# Nanobody replacements against the C-terminal helical face of a Shewanella regulator

## The covered surface

The binder covers a patch near the end of the target chain, where two helical stretches and the loops beside them bring together greasy, acidic and basic side chains. The target is an FMN-binding negative transcriptional regulator from Shewanella, and the binder is a nanobody, a single antibody domain that makes contact mainly through three loops. Structures and outcomes alike are computed, not measured: the effects on binding are plausible, but they remain predictions.

Target sequence: MYIPLAMAMTDESQVFDFIERYPFGLLISNGEQLVPQASHLPFLLDREARAVHCHLARANDHWRLLDGQQVRLVFSGPHAYISPLWYRNQPSVPTWNYSAVHVLGRARCLPATESIPLLMRMCDRFDPELTGRTEVLAPEYVERLSKAIVAVTIEIASLEAKVKYGQHKKTADQQGVFDGLSSSSSAEAQGLAADMLRLDIGTGRD

Starting nanobody sequence: DVQLQESGGGLVQAGGSLRLSCAASGSISDRGAYGWWRQAPGKEREFVARILRGGRILLADSVKGRFTISIDSAENTLALQMNRLKPEDTAVYYCFALLDYAYWGQGTQVTVSS

Computed backbone of the complex, before any changes:
């Protein structure tokens, strides 16, 4: 990923927080005929193991060549179009601001005996109220479901993290961008503005 | 998690004034943006005003010179002073906080009679 120095997020704890905040990502691996394979999946970060876990439907052929392969995971944060009409300093050009994390690592397909524990860990992460609701998530149904999936672990080899929120612009331009985003009815624009405030990046404050 | 509660809506004659208040359940953050949006019947929700905790204000063009937005940190409230009200200002007014997410109040009705 192209990461200018001013846009780099280098603190591993912050990168891991990003993955947990935006856990629905993209698994990319080598494919046939020089076309990469890609699957959109929820991921579970395991900080102690320095690994990221997921599962694929067994009917999704992506898993068949995945074991032992080097892969790239992509986690996407907020993003929005930035109009040059929002800048105080003109002329200027349009751009997109965004944040993203890439994980490079080795994939390992887990044995079937590890599928149910992984599924239950993911349920606890995304819906802790579901844990113990056996009238909804019946054990025999969970067992049948576990046979229809392949559990996968990606051991983290390296992290690449970018936050492009306009921090390289002059204060007045940052204020104009934040005004444009925060007064837009677009959910994308408001989501980016909220994250700019949370991180105090690109808002033109102080 | 932030809860927002509006008050001060009602019926007023054209040319009159109203003051809306919004109480926040948590402390108003130095990093937050706070404001008001409105929705008239059959229309989309539209931006009215926003203030940062440093006093920087943005107003919609339709309300500039008539509306004033402020934060009272001691009372932990957001206020919208609405002067020279027009029938087209008739709407449900929503308190809004932009923090780690967008948070909305339940709304308060403002009706401006001609």
């Amino acid at each position: 990923m192209y990461i200018p120095l001013a846009m780099a997020m280098t603190d591993e704890s912050q990168v891991f927080d990003f993955i947990e905040r935006y856990p629905f990502g993209l698994l990319i691996s080598n494919g046939e005929q020089l076309v990469p394979q890609a699957s959109h999946l929820p991921f579970l970060l395991d900080r102690e193991a320095r690994a990221v876990h997921c599962h694929l439907a067994r009917a999704n052929d992506h898993w068949r060549l995945l074991d032992g392969q080097q892969v790239r995971l992509v986690f996407s944060g907020p993003h929005a179009y930035i109009s040059p009409l929002w800048y105080r300093n003109q002329p200027s050009v349009p751009t997109w601001n965004y944040s993203a994390v890439h994980v490079l690592g080795r994939a390992r397909c887990l044995p079937a005996t590890e599928s149910i524990p992984l599924l239950m860990r993911m349920c606890d992460r995304f819906d802790p109220e579901l844990t113990g609701r056996t009238e909804v998530l019946a054990p025999e149904y969970v067992e049948r479901l576990s046979k229809a999936i392949v559990a996968v672990t990606i051991e983290i080899a390296s992290l690449e993290a970018k936050v492009k929120y306009g921090q390289h612009k002059k204060t007045a331009d940052q204020q104009g961008v934040f005004d444009g985003l925060s007064s837009s009815s677009s959910a994308e624009a408001q989501g980016l503005a909220a994250d700019m405030l949370r991180l105090d990046i690109g808002t033109g404050r102080d | 998690d932030v809860q927002l509660q509006e008050s001060g809506g009602g019926l007023v004659q054209a040319g009159g004034s109203l003051r809306l208040s919004c109480a926040a359940s948590g402390s108003i953050s130095d990093r937050g943006a706070y404001g008001w949006w409105r929705q008239a019947p059959g229309k989309e929700r539209e931006f009215v005003a926003r203030i940062l905790r440093g006093g920087r204000i943005l107003l919609a063009d339709s309300v500039k010179g008539r509306f004033t937005i402020s934060i009272d940190s001691a009372e932990n409230t957001l206020a919208l002073q609405m002067n020279r009200l027009k029938p087209e200002d008739t709407a449900v007014y929503y308190c809004f906080a932009l923090l780690d997410y967008a948070y909305w109040g339940q709304g308060t009705q403002v009706t401006v009679s001609s």

Residues are numbered sequentially along each chain shown, not by an antibody scheme. In the starting design, binder Arg50 and Arg56 both form salt bridges with target Asp179, and Arg50 also hydrogen-bonds to Ser182. Binder Ala33 and Leu52 lie against target Phe178, Leu58 against Asp179, and Leu98 against Ala193, Ala194 and Leu197. In the first loop, the backbone of Asp30 hydrogen-bonds to target Arg205, while the side chain of Arg31 reaches the backbone of Arg198. Framework residues Trp37 and Phe47 cover the target serines at 183 to 185.

## Around Asp179, Leu197 and Arg198

The first design combines three replacements: arginine 31 to tryptophan, arginine 56 to asparagine, and leucine 99 to tyrosine. It ranks far worse than the starting design, which stays the reference. Arg31 and Arg56 give up the polar contacts described above, and Leu99 had only a slight touch on target Ala194 and Leu197. Losing two positive charges may contribute, but the new side chains have no reliable modelled position and their effects cannot be separated.

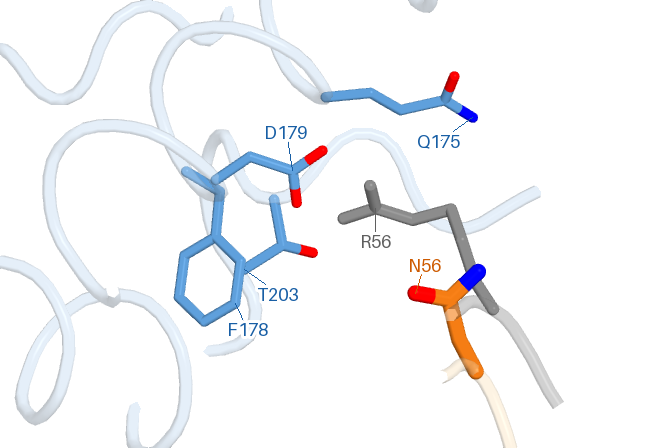
Binder arginine 56 to asparagine near target Gln175, Phe178, Asp179 and Thr203, with the old side chain gray, the new one orange and target residues blue. Throughout, dashed lines are the polar contacts of just the one model drawn; the text counts only contacts that most of the models share.

Next come arginine 50 to lysine, leucine 98 to phenylalanine, and tyrosine 101 to leucine, made together. The set is predicted to impair binding strongly, so the starting design is kept. Arg50 held Asp179 and Ser182 while resting against Phe178; Leu98 filled the greasy area by Ala193, Ala194 and Leu197; Tyr101 lightly touched Arg21 and Ala194. Lysine keeps the positive charge but offers fewer hydrogen bonds than arginine, a possible part of the loss. The replacements' own contacts are unresolved.

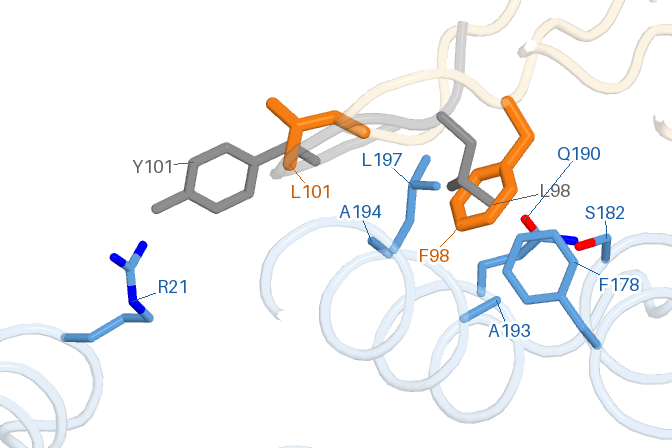
Binder leucine 98 to phenylalanine and tyrosine 101 to leucine, with target Arg21, Phe178, Ser182, Gln190, Ala193, Ala194 and Leu197.

Another design carries aspartate 30 to arginine, leucine 58 to threonine, and aspartate 100 to proline. A large predicted loss follows, and the starting design remains the best so far. Before the change, Asp30 used its backbone to hold Arg205, Leu58 lay on Asp179, and Asp100 came near target Arg21, Ala194 and Arg198. Removing a negative charge beside two arginines may hurt, though no dependable placement shows what the three newcomers do.

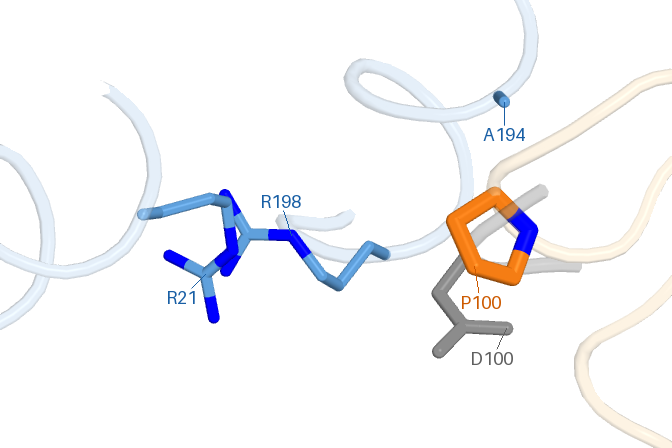
Binder aspartate 100 to proline beside target Arg21, Ala194 and Arg198.

Aspartate 30 to glycine, phenylalanine 96 to leucine, and aspartate 100 to asparagine form the following design. It ranks worse than the starting design and is not carried forward. Phe96 had only a light contact with target Gln190, and the other two positions had the contacts just described. Asparagine, like proline, lacks aspartate's charge, so the same tentative explanation applies at position 100; the model gives no clear view of the replacements.

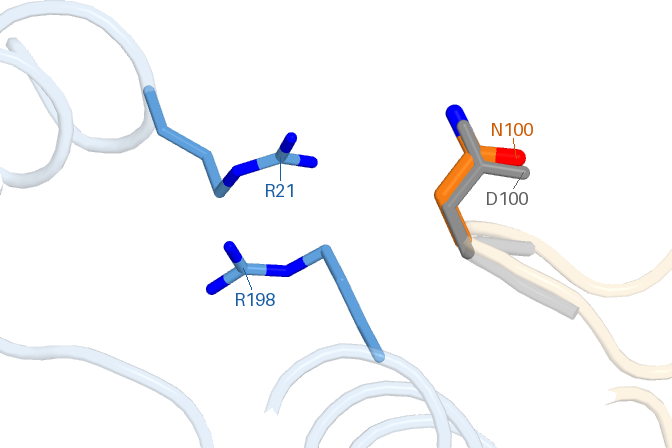
Binder aspartate 100 to asparagine beside target Arg21 and Arg198.

Now aspartate 30 becomes tryptophan, arginine 50 becomes tyrosine, and leucine 98 becomes tyrosine. Together they are predicted to be very harmful, leaving the starting design in place. Tyrosine at 50 cannot replace arginine's salt bridge to Asp179, which probably matters. At 98, a larger ring with a polar end takes the place of a compact greasy side chain. Neither contribution is isolated, and the new arrangement is uncertain.

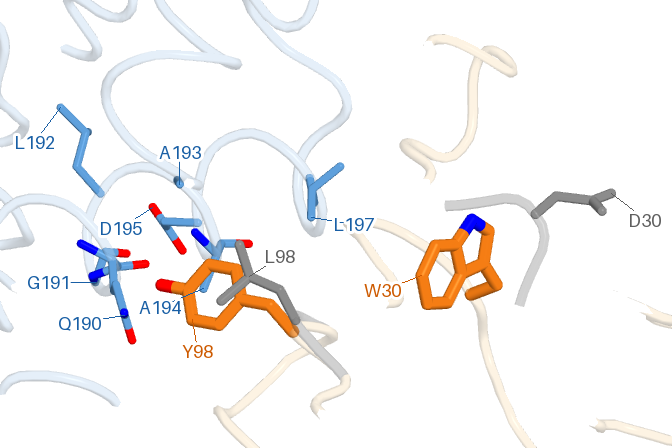
Binder leucine 98 to tyrosine and aspartate 30 to tryptophan, laid onto the earlier design's pose, near target Gln190, Gly191, Leu192, Ala193, Ala194, Asp195 and Leu197.

## The second loop against Phe178 and Arg205

Serine 29 to asparagine, leucine 52 to phenylalanine, and arginine 56 to glycine are tested together. This design is predicted to improve binding and becomes the best so far. Phe52 keeps Leu52's contact with Phe178 and adds Leu197 and Arg205, so its broader aromatic surface is a likely help. Gly56 gives up the contacts with Gln175 and Asp179 and only grazes Arg205. Position 29 has no steady contact before or after, while Arg50 loses its packing against Phe178 but keeps its polar contacts.

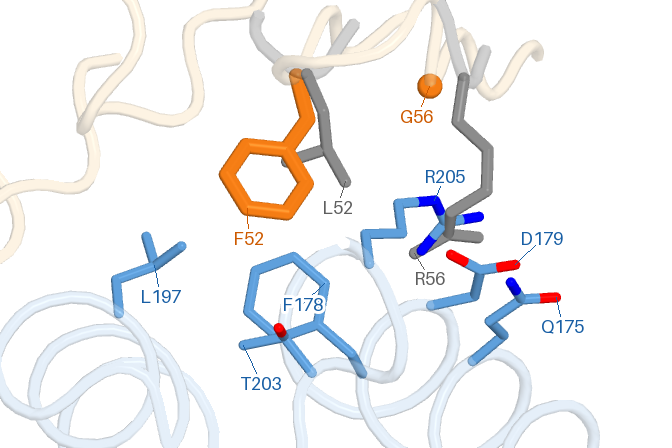
Binder leucine 52 to phenylalanine and arginine 56 to glycine, with target Gln175, Phe178, Asp179, Leu197, Thr203 and Arg205.

From this new reference, arginine 50 goes to histidine, arginine 53 to glutamate, and phenylalanine 96 to serine. The result ranks far worse, and the three are dropped. Arg53 had bridged target Asp200 and hydrogen-bonded to the backbone of Arg205; glutamate would put negative charge near Asp200, a plausible source of repulsion. Arg50's polar contacts and Phe96's packing against Gln190 are also put at risk, without a trustworthy picture of what replaces them.

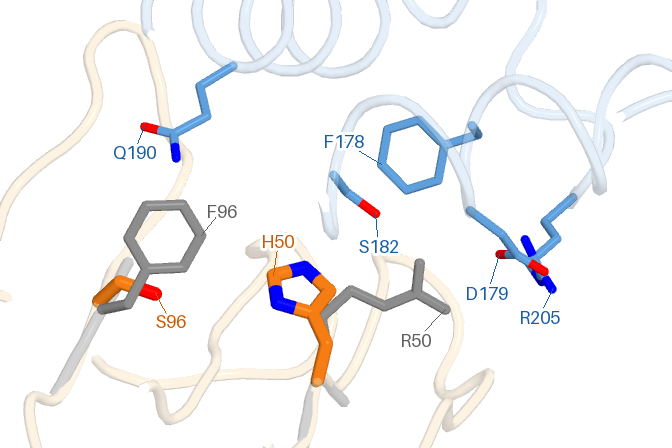
Binder arginine 50 to histidine and phenylalanine 96 to serine, laid onto the earlier design's pose, near target Phe178, Asp179, Ser182, Gln190 and Arg205.

## The third loop near Arg21 and Ala194

A single replacement, tyrosine 101 to glycine, comes next. It is predicted to stabilize the complex and is carried forward. The tyrosine lay against target Arg21, whereas glycine only brushes Ala194, and the backbone hydrogen bond from binder Asp100 to Arg21 also disappears. The listed contacts therefore do not explain the gain.

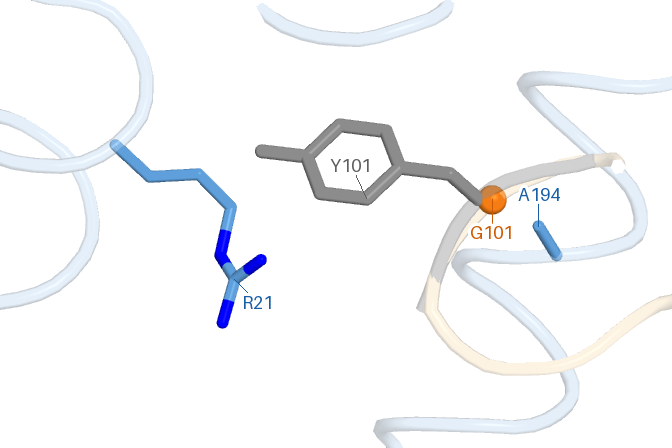
Binder tyrosine 101 to glycine near target Arg21 and Ala194.

On that background, arginine 53 to glutamate is combined with leucine 99 to proline and glycine 101 to asparagine. The complex is predicted to be strongly destabilized, so Gly101 and its companions stay. Arg53 was bridging Asp200 and lying against Asp206, two acidic residues that a glutamate would be expected to repel. Positions 99 and 101 had only light contacts, and their share of the loss is unknown.

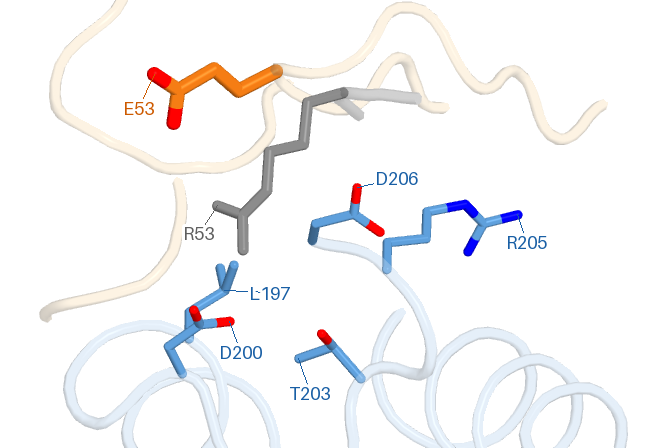
Binder arginine 53 to glutamate, laid onto the earlier design's pose, near target Leu197, Asp200, Thr203, Arg205 and Asp206.

Glycine 55 to asparagine, leucine 99 to methionine, and glycine 101 to arginine make up another design. It is predicted to be harmful and does not displace the best so far. Yet Met99 keeps the slight contacts with Ala194 and Leu197 and adds one with Arg198, Arg101 still grazes Ala194, and Asn55 touches nothing steadily. These contacts offer no explanation for the loss.

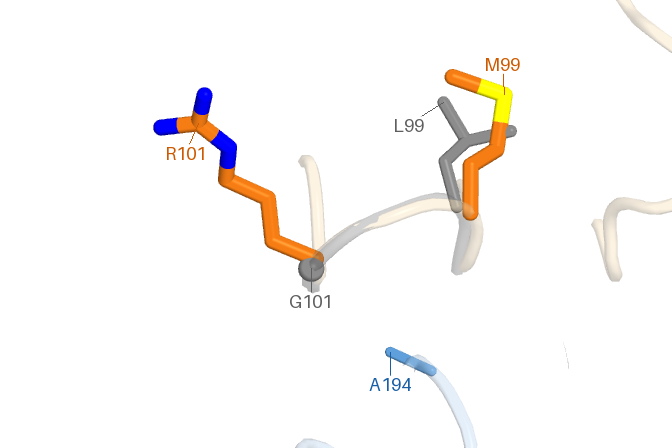
Binder leucine 99 to methionine and glycine 101 to arginine near target Ala194.

## From Phe178 to Arg205

Alanine 33 to leucine is made alone. The design ranks far worse and is set aside. Leu33 still rests against target Phe178, but Arg50 loses its hydrogen bond to Ser182 and Phe52 its contact with Thr203. The larger side chain probably crowds its neighbors.

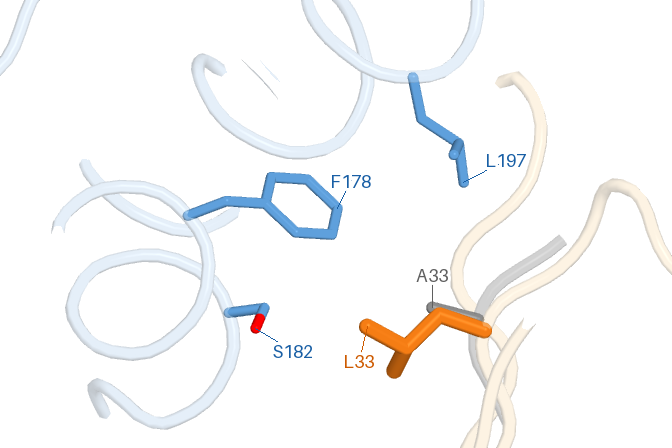
Binder alanine 33 to leucine with target Phe178, Ser182 and Leu197.

Glycine 54 to leucine is also a lone replacement. It brings a large predicted loss, and glycine is retained. Gly54 only skims target Arg205, so little direct contact is at stake. The added bulk may not fit here, although the modelled position of the leucine is too uncertain to confirm it.

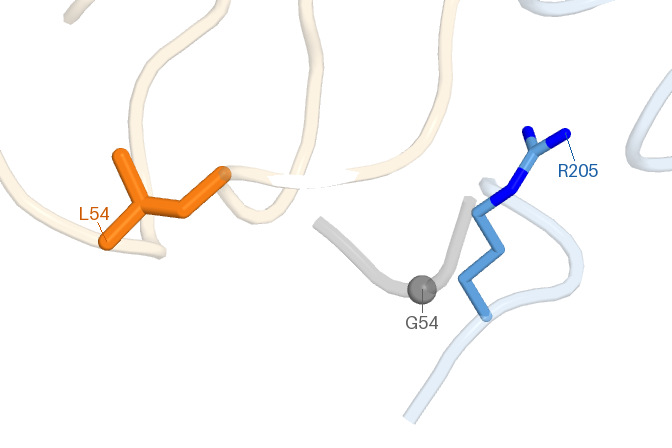
Binder glycine 54 to leucine, laid onto the earlier design's pose, near target Arg205.

Arginine 50 to threonine, glycine 55 to histidine, and leucine 98 to isoleucine then appear together. Binding is predicted to be greatly impaired, and none is kept. Threonine cannot supply the charge that Arg50 presents to Asp179, a likely weakness. Leu98 had been lying against Ser182, Gln190 and Ala194; isoleucine is equally greasy but differently branched. Gly55 had no steady contact, and the new interface remains unclear.

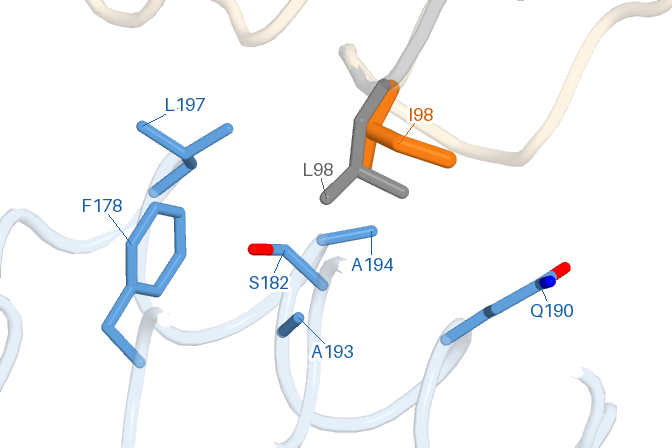
Binder leucine 98 to isoleucine, laid onto the earlier design's pose, near target Phe178, Ser182, Gln190, Ala193, Ala194 and Leu197.

## From Gln190 to Asp200

This design joins glycine 55 to asparagine, leucine 99 to lysine, and alanine 102 to serine. It ranks better, and all three enter the best design so far. Ser102 forms a hydrogen bond with target Gln190 where alanine made only light contact, a polar match that may help. Asn55 now skims Arg205, and Lys99 keeps the slight touches on Ala194 and Leu197 while adding Arg198. The gain cannot be assigned to any one of them.

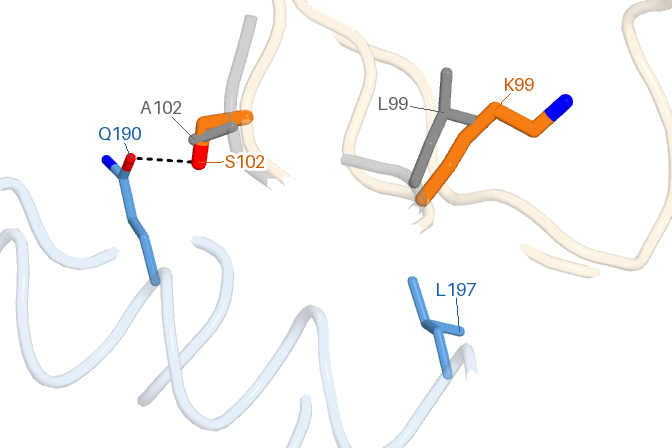
Binder leucine 99 to lysine and alanine 102 to serine near target Gln190 and Leu197.

Glycine 32 to asparagine, alanine 33 to leucine, and glycine 54 to arginine follow as a set. The predicted effect is a loss, so the previous design stands. Asn32 retains only a slight contact with Leu197, and Arg54 finds no steady partner. Leu33 again keeps Phe178, while the Arg50–Ser182 and Phe52–Thr203 contacts vanish, now along with Arg53's hydrogen bond to the backbone of Arg205. Crowding at position 33 remains a reasonable inference.

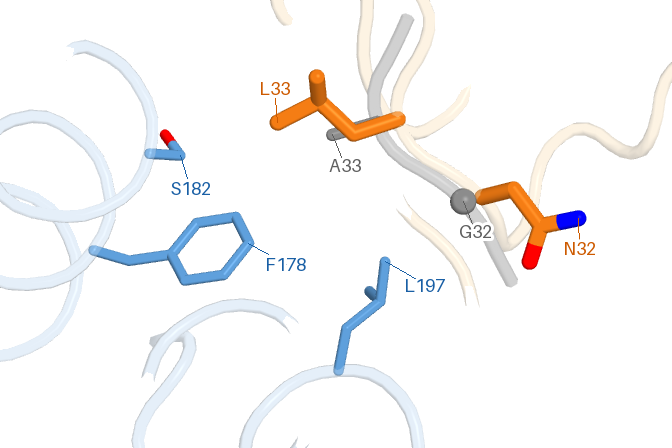
Binder alanine 33 to leucine and glycine 32 to asparagine near target Phe178, Ser182 and Leu197.

Phenylalanine 52 to tyrosine, arginine 53 to lysine, and leucine 98 to threonine are combined on the same background. The design ranks far worse and is not adopted. Leu98 had been lying against Phe178, Ser182, Ala193, Ala194 and Leu197; threonine is smaller and more polar, which probably suits this greasy area less. Phe52 and Arg53 also had broad contacts, but no firm placement shows how their replacements behave.

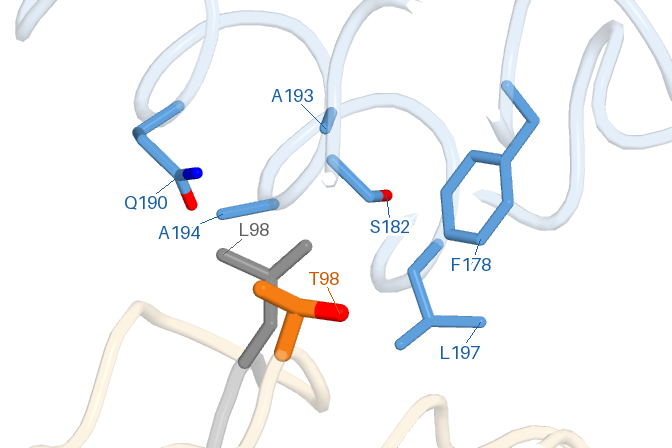
Binder leucine 98 to threonine near target Phe178, Ser182, Gln190, Ala193, Ala194 and Leu197.

## What this surface asks of a binder

The overall best is the design with asparagine 29, phenylalanine 52, asparagine 55, glycine 56, lysine 99, glycine 101 and serine 102. It ranks far better than the starting design, though its modelled interface is only moderately certain.

Final nanobody sequence: DVQLQESGGGLVQAGGSLRLSCAASGSINDRGAYGWWRQAPGKEREFVARIFRGNGILLADSVKGRFTISIDSAENTLALQMNRLKPEDTAVYYCFALKDGSYWGQGTQVTVSS

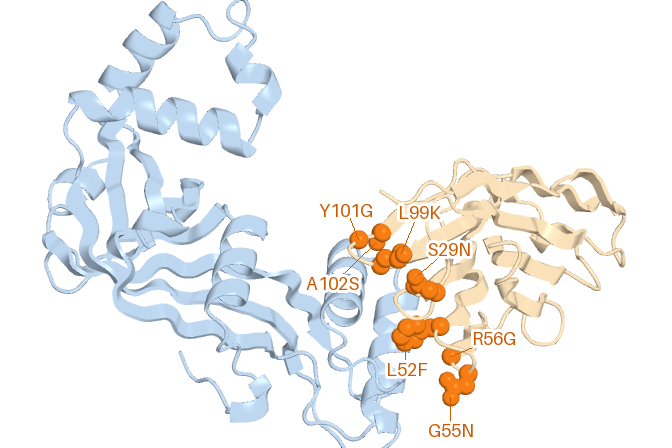
The whole final complex, with the target pale blue, the binder pale orange and the side chains that differ from the start shown as orange spheres.

The predictions favor a greasy center flanked by positive charge. Leucine at 98 suits the surface formed by Phe178, Ala193, Ala194 and Leu197; phenylalanine, tyrosine, isoleucine and threonine all appear in losing sets, though never alone. Phenylalanine at 52 spans Phe178, Leu197, Thr203 and Arg205, and the single design that tries tyrosine there, alongside other changes, loses.

Arginine is favored at 50, facing Asp179 and Ser182, and at 53, facing Asp200 and the backbone of Arg205. Lysine, tyrosine, histidine and threonine at 50, and glutamate or lysine at 53, occur only in losing combinations. Arginine at 56 seems dispensable, since glycine there belongs to an improved set.

Small residues are the clearest preference at 33 and 54: leucine alone is predicted to be very harmful at either. Glycine at 101 is favored over tyrosine by a direct comparison, while serine at 102 offers a polar partner for Gln190, with its own effect unproven. Phe96, Leu58 and the untested Trp37 and Phe47 complete the contact surface and are reasonable to keep. The predictions advise against bulk at 33 and 54, negative charge facing Asp200, and loss of the arginine at 50.